# Mutating a nanobody against a DUF2384 domain-containing protein

The target, a DUF2384 domain-containing protein from Pseudomonadota: MLLMMQFDELGYLRSRVEARCASLGIGEERTDAMLDAGFGTSAKATETRLRIVDEMLMLVTDVFGVGRGADWLRHHGETFGGATPLDLATGGLSGVRRVRDHLRILHDVLAD

The starting nanobody: EVQLVESGGGLVQAGGSLRLSCVASGITDSIWFMAWYRQPPGNERDWVATIINGRISYADSVKGRFTVSRDNAKNTLYLQMNSLEPEDTATYYCWDEFDGIWGQGTLVTVSS

Modelled complex:
């Protein structure tokens, strides 16, 4: 029962992430790369990454809106040393954390 | 490509006022996703103000003294600085948050 409830919660969270990715025009391959479906990953590590990705996607739309957020994810600039936010988010946990942390700063500034 | 050019800096006595301009050129709506930063001599860049989608926020040190405004027809962002203090001495930069691009800066010197 508890194990099935945990899978159901991760399943709902993963489905939400996939839907947000689709709305931002992020293809299935890049979505899978962000979620680190790699061999041997623990359930806790998978959940942690999934929650960070979920937060990042929510912040993209909150700060920039869906249309401009999709464009921002693909834009080269000095913010990430010439890398796009989407490339960082698909490159590993540290990359998605950098993008999420940047967006948190913007969100917090604008909440004031 | 987007370019940002600041102007309006100069020497002013404490208690005085200056109005800085940041003209955005190129194919951009970037005036809606901007910030002002400043770099005091020998120090790191400090955040001053942000405007994103009509939401404006200010650093505590400038609240009530500095005001951001924009002229959409001229693609220009303004920083009105009143009640200037010697610690406001800095090179002021506009930052395009969406494109990740800095202007070249304009020097403000406030004498006591």
């Amino acid at each position: 029962m508890l194990l099935m409830m945990q899978f159901d919660e991760l399943g709902y969270l993963r489905s939400r992430v996939e839907a947000r990715c689709a709305s931002l025009g992020i293809g299935e391959e890049r979505t899978d790369a962000m979620l680190d479906a790699g061999f041997g990953t623990s359930a806790k590590a998978t959940e942690t990454r999934l929650r960070i990705v979920d937060e990042m996607l929510m912040l993209v739309t909150d700060v920039f809106g869906v249309g401009r957020g999709a464009d921002w994810l693909r834009h080269h600039g000095e913010t990430f040393g010439g890398a796009t936010p989407l490339d960082l988010a698909t490159g590993g946990l540290s990359g998605v954390r950098r993008v999420r942390d940047h967006l948190r700063i913007l969100h917090d500034v604008l909440a004031d | 490509e987007v370019q940002l050019v600041e102007s309006g800096g100069g020497l002013v006595q404490a208690g005085g006022s200056l109005r800085l301009s940041c003209v955005a050129s190129g194919i951009t709506d970037s005036i809606w996703f901007m910030a002002w930063y400043r770099q005091p001599p020998g120090n790191e860049r400090d955040w001053v103000a942000t405007i994103i989608n009509g939401r404006i926020s200010y650093a505590d040190s400038v609240k009530g003294r500095f005001t951001v405004s924009r002229d959409n027809a001229k693609n220009t962002l303004y920083l009105q600085m009143n009640s200037l203090e010697p610690e406001d001495t800095a090179t002021y930069y506009c930052w395009d948050e969406f494109d990740g691009i800095w202007g070249q800066g304009t020097l403000v010197t406030v004498s006591s």

The mostly helical target site combined hydrophobic residues (Val63, Phe64, Trp72, Leu106, Val109, Leu110) with polar ones (Asp62, Arg68, Asp71, His102, Asp108) and a loop carrying His75 and Glu78. Numbering is sequential along each chain and follows no antibody scheme.

All structures and binding outcomes here were predicted by a model, not measured. Each round mutated the template, the best design so far.

1. Asn53Arg in CDR2 was paired with Asp99Gly in CDR3. Asn53 had grazed target Val63 and Phe64, while Asp99 had hydrogen-bonded to target His75. Predicted binding improved, and the pair entered the template. Arg53 hydrogen-bonded to the target's Asp62 backbone, Gly99 gave up the His75 bond, and binder Ile52 gained contact with target Leu106. Arginine's reach may have helped, though neither mutation was tested alone.

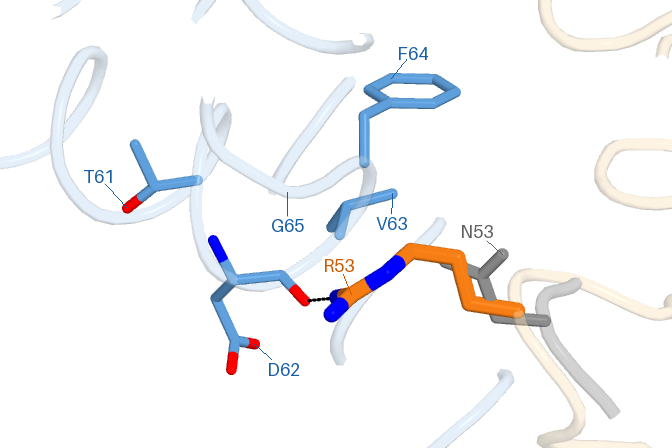
Asn53Arg near target Asp62, Val63 and Phe64, with the old side chain gray, the new one orange and target residues blue. These views use one predicted model apiece and draw its polar contacts as dashes; the text counts only contacts that most of the models share.

2. Thr50Val and Ser57Asn changed two CDR2 residues resting against target Val109. The variant came out far behind in the prediction. It could not be placed reliably on the target, leaving no contacts to explain the loss.

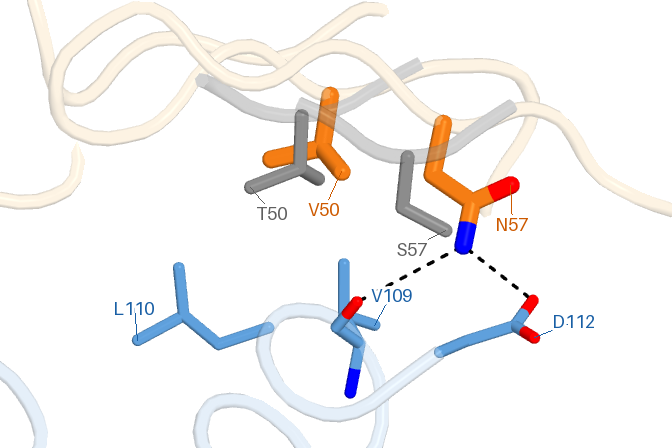
Thr50Val and Ser57Asn near target Val109, Leu110 and Asp112.

3. Ile56Gln in CDR2 accompanied Glu97Asp in CDR3. Ile56 had brushed target Asp112, while Glu97 had hydrogen-bonded to target His102 and lain against Leu106. Predicted affinity was much lower, with no dependable binding geometry. Aspartate keeps the charge but may have lacked the reach, although either mutation could have been responsible.

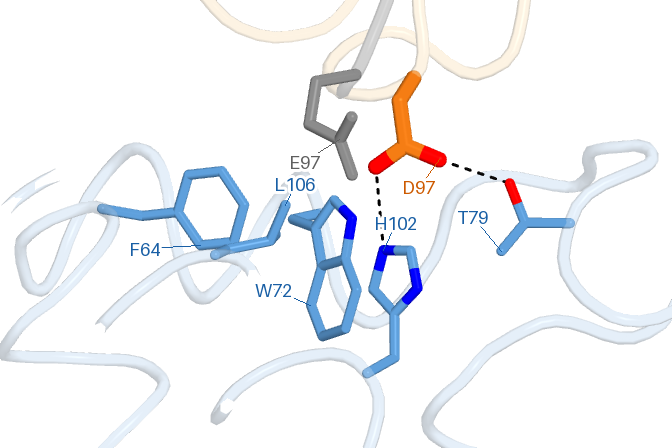
Glu97Asp near target Trp72, His102 and Leu106.

4. Thr50Tyr enlarged a CDR2 residue touching target Val109. It was predicted to be severely damaging. Tyr50 reached target Leu106 as well, and binder Glu97 gained contacts, but binder Asp29 lost its salt bridge to target Arg68, and binder Trp95 left target Glu78. The bulky ring probably shifted the whole nanobody.

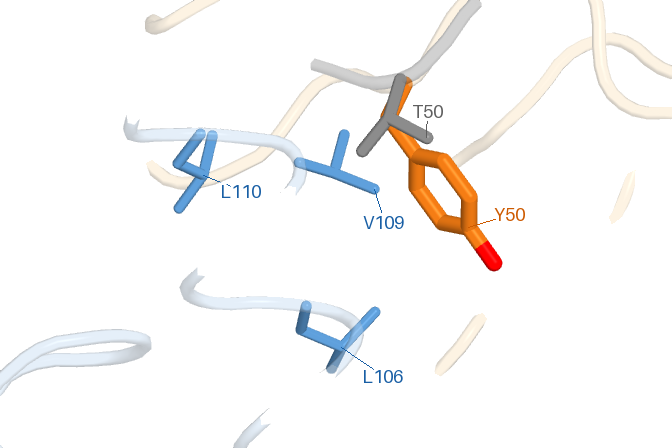
Thr50Tyr near target Leu106, Val109 and Leu110.

5. Asp29Glu lengthened the CDR1 residue that formed a salt bridge with target Arg68. Predicted binding was essentially unchanged, and the template kept Asp29. Glu29 touched Arg68 without the bridge and approached the like-charged target Asp71, suggesting that this bridge contributed little.

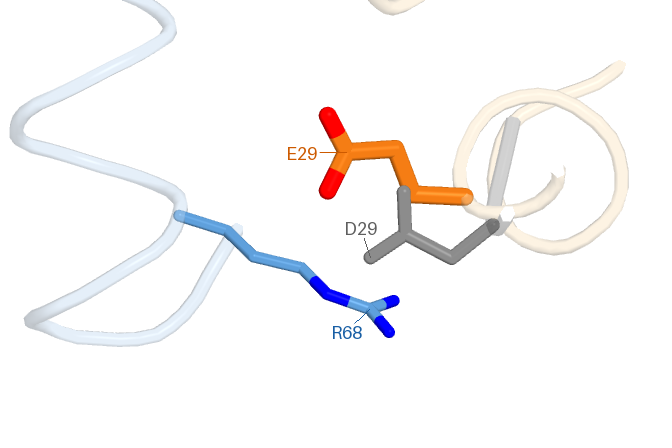
Asp29Glu beside target Arg68.

6. Phe98Leu and Gly99Ser altered CDR3. Phe98 had nestled among target Phe64, Arg68, Asp71 and Trp72, while Gly99 had skimmed the target's His75 loop. The pair was predicted to weaken binding. Leu98 kept only Phe64 and Arg68. Binder Trp95 and Gly100 lost their hold on target Glu78, which instead paired with binder Arg45. A looser CDR3 fit was a plausible cause.

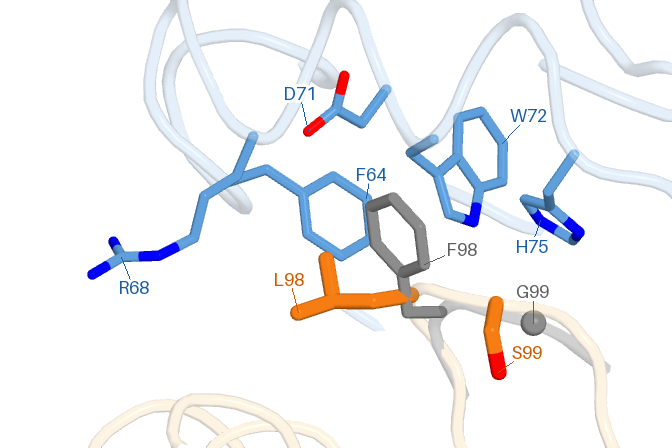
Phe98Leu and Gly99Ser near target Phe64, Arg68, Trp72 and His75.

7. Phe33Leu in CDR1 came with Gly99Ala. Phe33 had leaned on target Phe64, and Gly99 had lightly met the target loop. This design came out behind in the prediction. Both replacements kept much the same partners, so the contacts did not explain the decline.

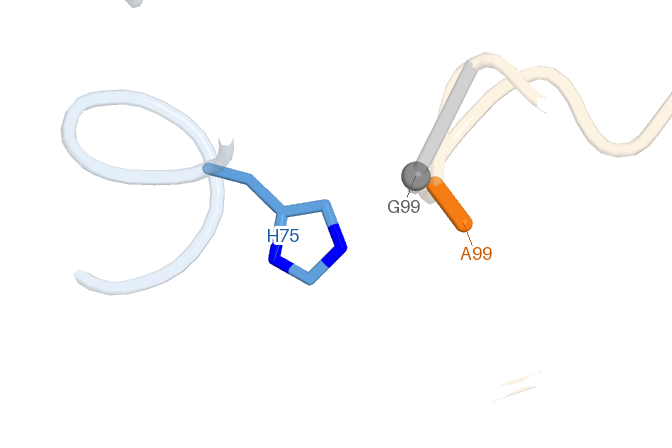
Gly99Ala beside target His75.

8. Arg53Tyr replaced the CDR2 residue bonded to the backbone of target Asp62. Predicted affinity was lower. Tyr53 lay against target Phe64 and bonded to its backbone, while binder Ile52 lost target Leu106. A flexible, positive side chain may have suited this acidic edge better than a rigid ring.

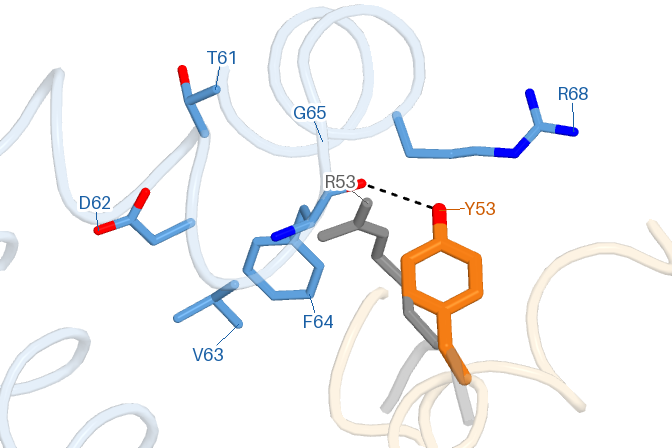
Arg53Tyr near target Asp62, Val63 and Phe64.

9. Ile52Ser in CDR2 was combined with Glu97Asn. Ile52 had covered target Leu106 and Leu110, and Glu97 had engaged target His102 and Leu106. Predicted binding was sharply reduced, and no trustworthy complex emerged. Serine probably covered the leucines poorly, and asparagine lacked glutamate's length and charge, but their effects could not be separated.

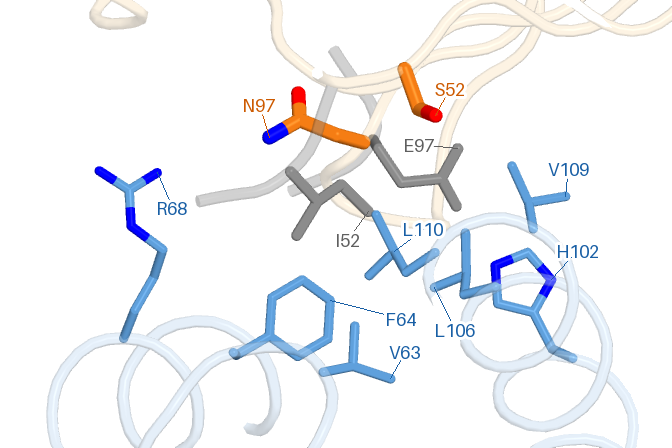
Ile52Ser and Glu97Asn near target His102, Leu106 and Leu110.

10. Arg53His and Phe98Met replaced the arginine bonded to target Asp62 and the ring seated among target Phe64, Arg68, Asp71 and Trp72. Together they were predicted to weaken binding greatly. The nanobody's position was too uncertain to assign the loss to either mutation.

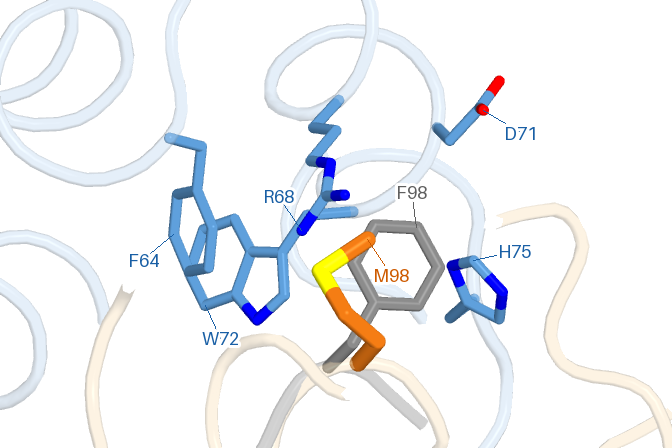
Phe98Met near target Phe64, Arg68 and Trp72.

11. Arg55Lys exchanged positive residues where CDR2 touched target Leu110. The mutation was predicted to be advantageous and joined the template. Lys55 kept the same contact, so the reason was unclear, though its slimmer tip may have fitted more easily.

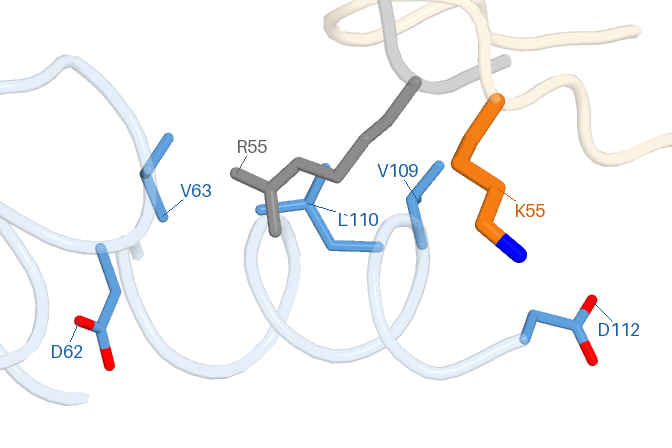
Arg55Lys near target Val109, Leu110 and Asp112.

12. Ser57Lys changed a CDR2 residue that touched target Val109 and hydrogen-bonded to Asp112. Predicted affinity was higher, and Lys57 was carried forward. It kept the Val109 contact but not the hydrogen bond, and binder Glu97 lost its bond to target His102. Positive charge near target Asp108 and Asp112 may have compensated, although no salt bridge appeared in this round.

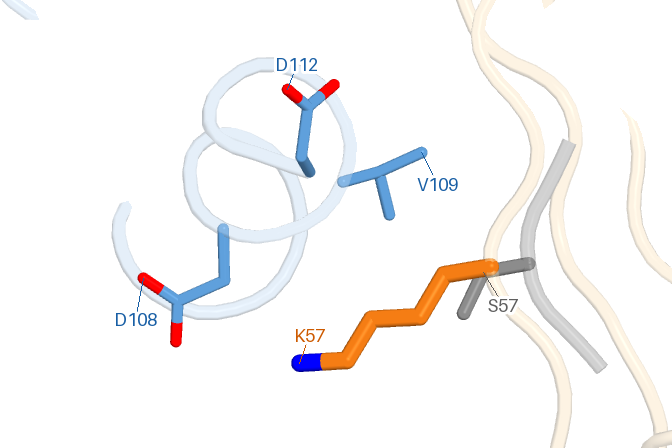
Ser57Lys near target Asp108, Val109 and Asp112.

13. Phe33Val shrank the CDR1 residue lying against target Phe64 and Arg68. Predicted binding was reduced. Val33 touched target Val63 and Phe64 but missed Arg68. Despite new hydrogen bonds elsewhere, the backbone of binder Phe98 lost its bond to target Trp72, suggesting that the Phe33 ring helped seat CDR3.

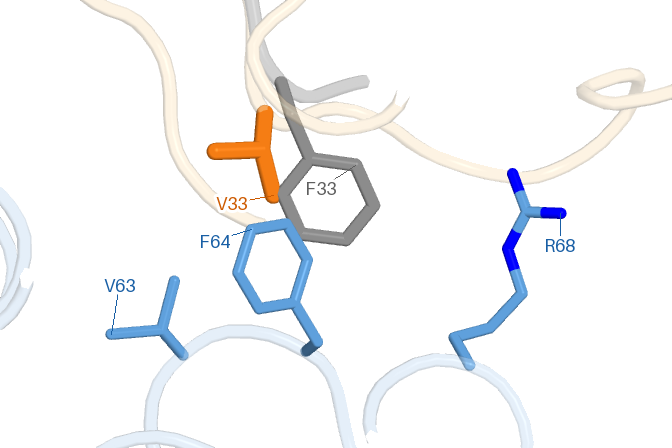
Phe33Val near target Val63, Phe64 and Arg68.

14. Lys57Trp was tried with Phe98Val. Lys57 had rested on target Val109, while Phe98 had contacted target Phe64, Arg68, Asp71, Trp72 and His75. The prediction put this pair far behind, without a credible binding arrangement. Added bulk and lost charge at binder position 57, or lost reach at 98, could have contributed.

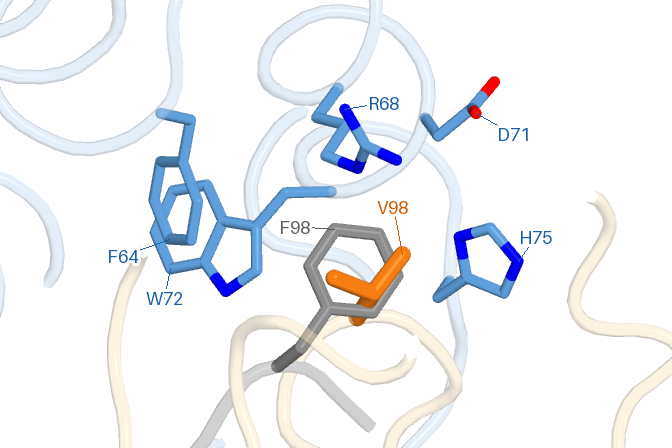
Phe98Val near target Phe64, Arg68 and Trp72.

15. Arg53Tyr returned alongside Phe98Ile. In this template, Arg53 bonded to the target's Phe64 backbone and touched Leu110, while Phe98 occupied its pocket beside target Trp72. Predicted affinity was far lower. Tyr53 kept the backbone bond, but Ile98 rested only on target Phe64, and its backbone bond moved from target Trp72 to His75. Arg53Tyr alone had cost less on an earlier template, so the short, branched isoleucine probably added to the damage.

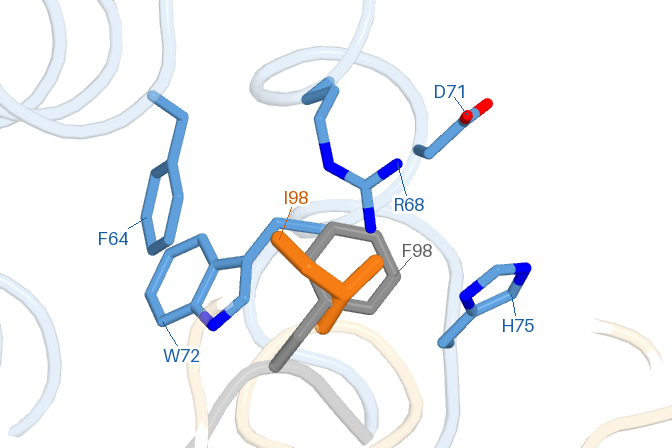
Phe98Ile near target Phe64, Trp72 and His75.

16. Phe33Leu was paired with Gly100Ser in CDR3. Phe33 had touched target Phe64 and Arg68, and Gly100 had shared a backbone hydrogen bond with target Glu78. The combination was predicted to be highly damaging. Ser100 kept that bond and met target Gly77, Leu33 traded target Arg68 for Leu106, and binder Phe98 lost target Phe64 and its bond to Trp72. A side chain at position 100 may have displaced CDR3.

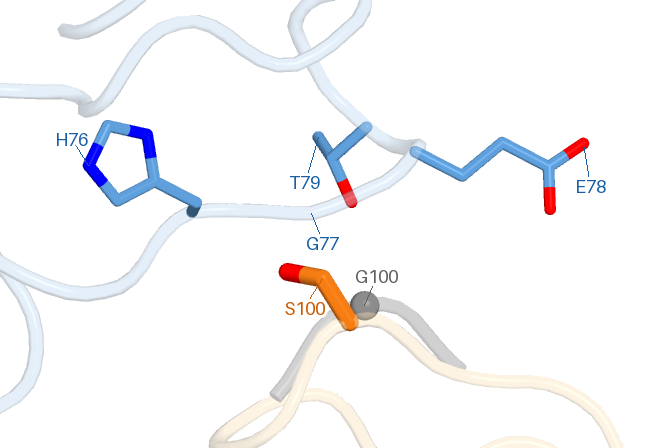
Gly100Ser near target Gly77 and Glu78.

17. Phe33Leu alone removed the ring adjoining target Phe64 and Arg68. It came out behind in the prediction. Like valine, leucine touched target Val63 and Phe64 but missed Arg68, and binder Phe98 lost its bond to target Trp72. Losing this ring might therefore have explained round 7, but probably only part of round 16.

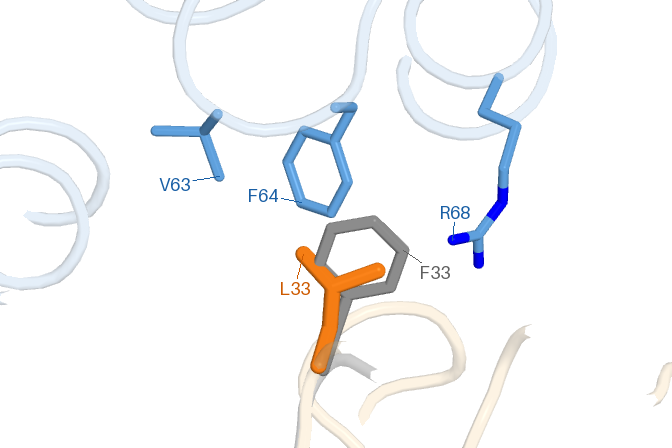
Phe33Leu near target Val63, Phe64 and Arg68.

18. Phe98Met was combined with Gly99Leu. Phe98 had contacted target Phe64, Arg68, Asp71, Trp72 and His75, while Gly99 had only grazed the target loop. The pair was predicted to strengthen binding and entered the template. Met98 retained Phe64, Arg68 and Trp72, and Leu99 made little contact. Binder Glu97 gained target Phe64 and bonded to Trp72 through both backbone and side chain, suggesting that CDR3 had settled differently. Given round 10, methionine's effect apparently depended on the accompanying residues.

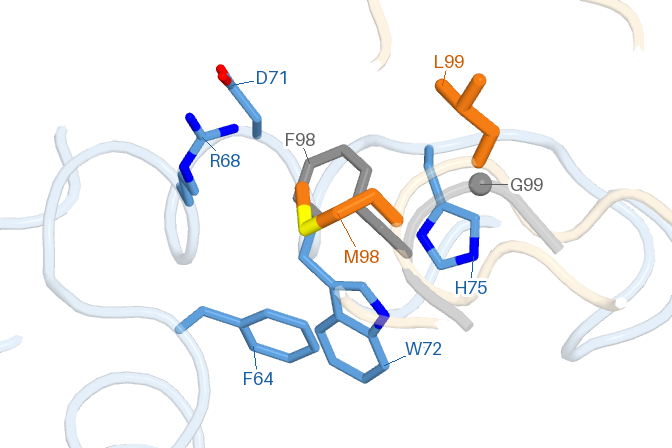
Phe98Met and Gly99Leu near target Phe64, Arg68, Trp72 and His75.

The design from round 18 was the best overall and came out far ahead of the start in the prediction. It carried Asn53Arg, Arg55Lys, Ser57Lys, Phe98Met and Asp99Leu, the last by way of glycine. Its confidently modelled interface included a salt bridge from binder Lys57 to target Asp108.

The final sequence: EVQLVESGGGLVQAGGSLRLSCVASGITDSIWFMAWYRQPPGNERDWVATIIRGKIKYADSVKGRFTVSRDNAKNTLYLQMNSLEPEDTATYYCWDEMLGIWGQGTLVTVSS

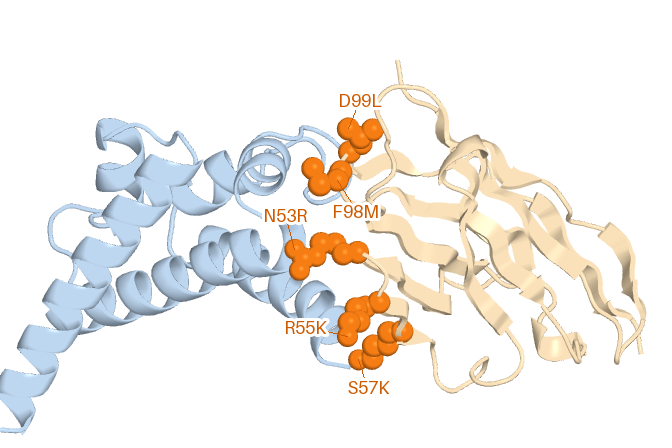
The final complex, with the target pale blue, the binder pale orange and side chains that differ from the start as orange spheres.

Against this target, the predictions favored a CDR2 that covered target Leu106, Val109 and Leu110 with a compact Thr50, a hydrophobic Ile52 and lysines at 55 and 57. Each lysine improved predicted binding as a single mutation, plausibly by laying its hydrocarbon stem on a hydrophobic patch with acidic neighbors. Arginine was preferred to tyrosine at binder position 53, and aromatic Phe33 to smaller residues against target Phe64 and Arg68. Either acidic residue was tolerated at binder position 29.

In CDR3, the favored arrangement had Glu97 reaching target Trp72 and His102, with Trp95 and Gly100 holding target Glu78. Binder position 98 spanned target Phe64, Arg68 and Trp72, using either phenylalanine or methionine paired with Leu99. The predictions argued against a bulky ring at binder position 50 and against removing the ring at 33. Less certainly, because the evidence came from paired mutations, they also disfavored serine at 52 or 100, shorter side chains at 97 and branched aliphatic residues at 98.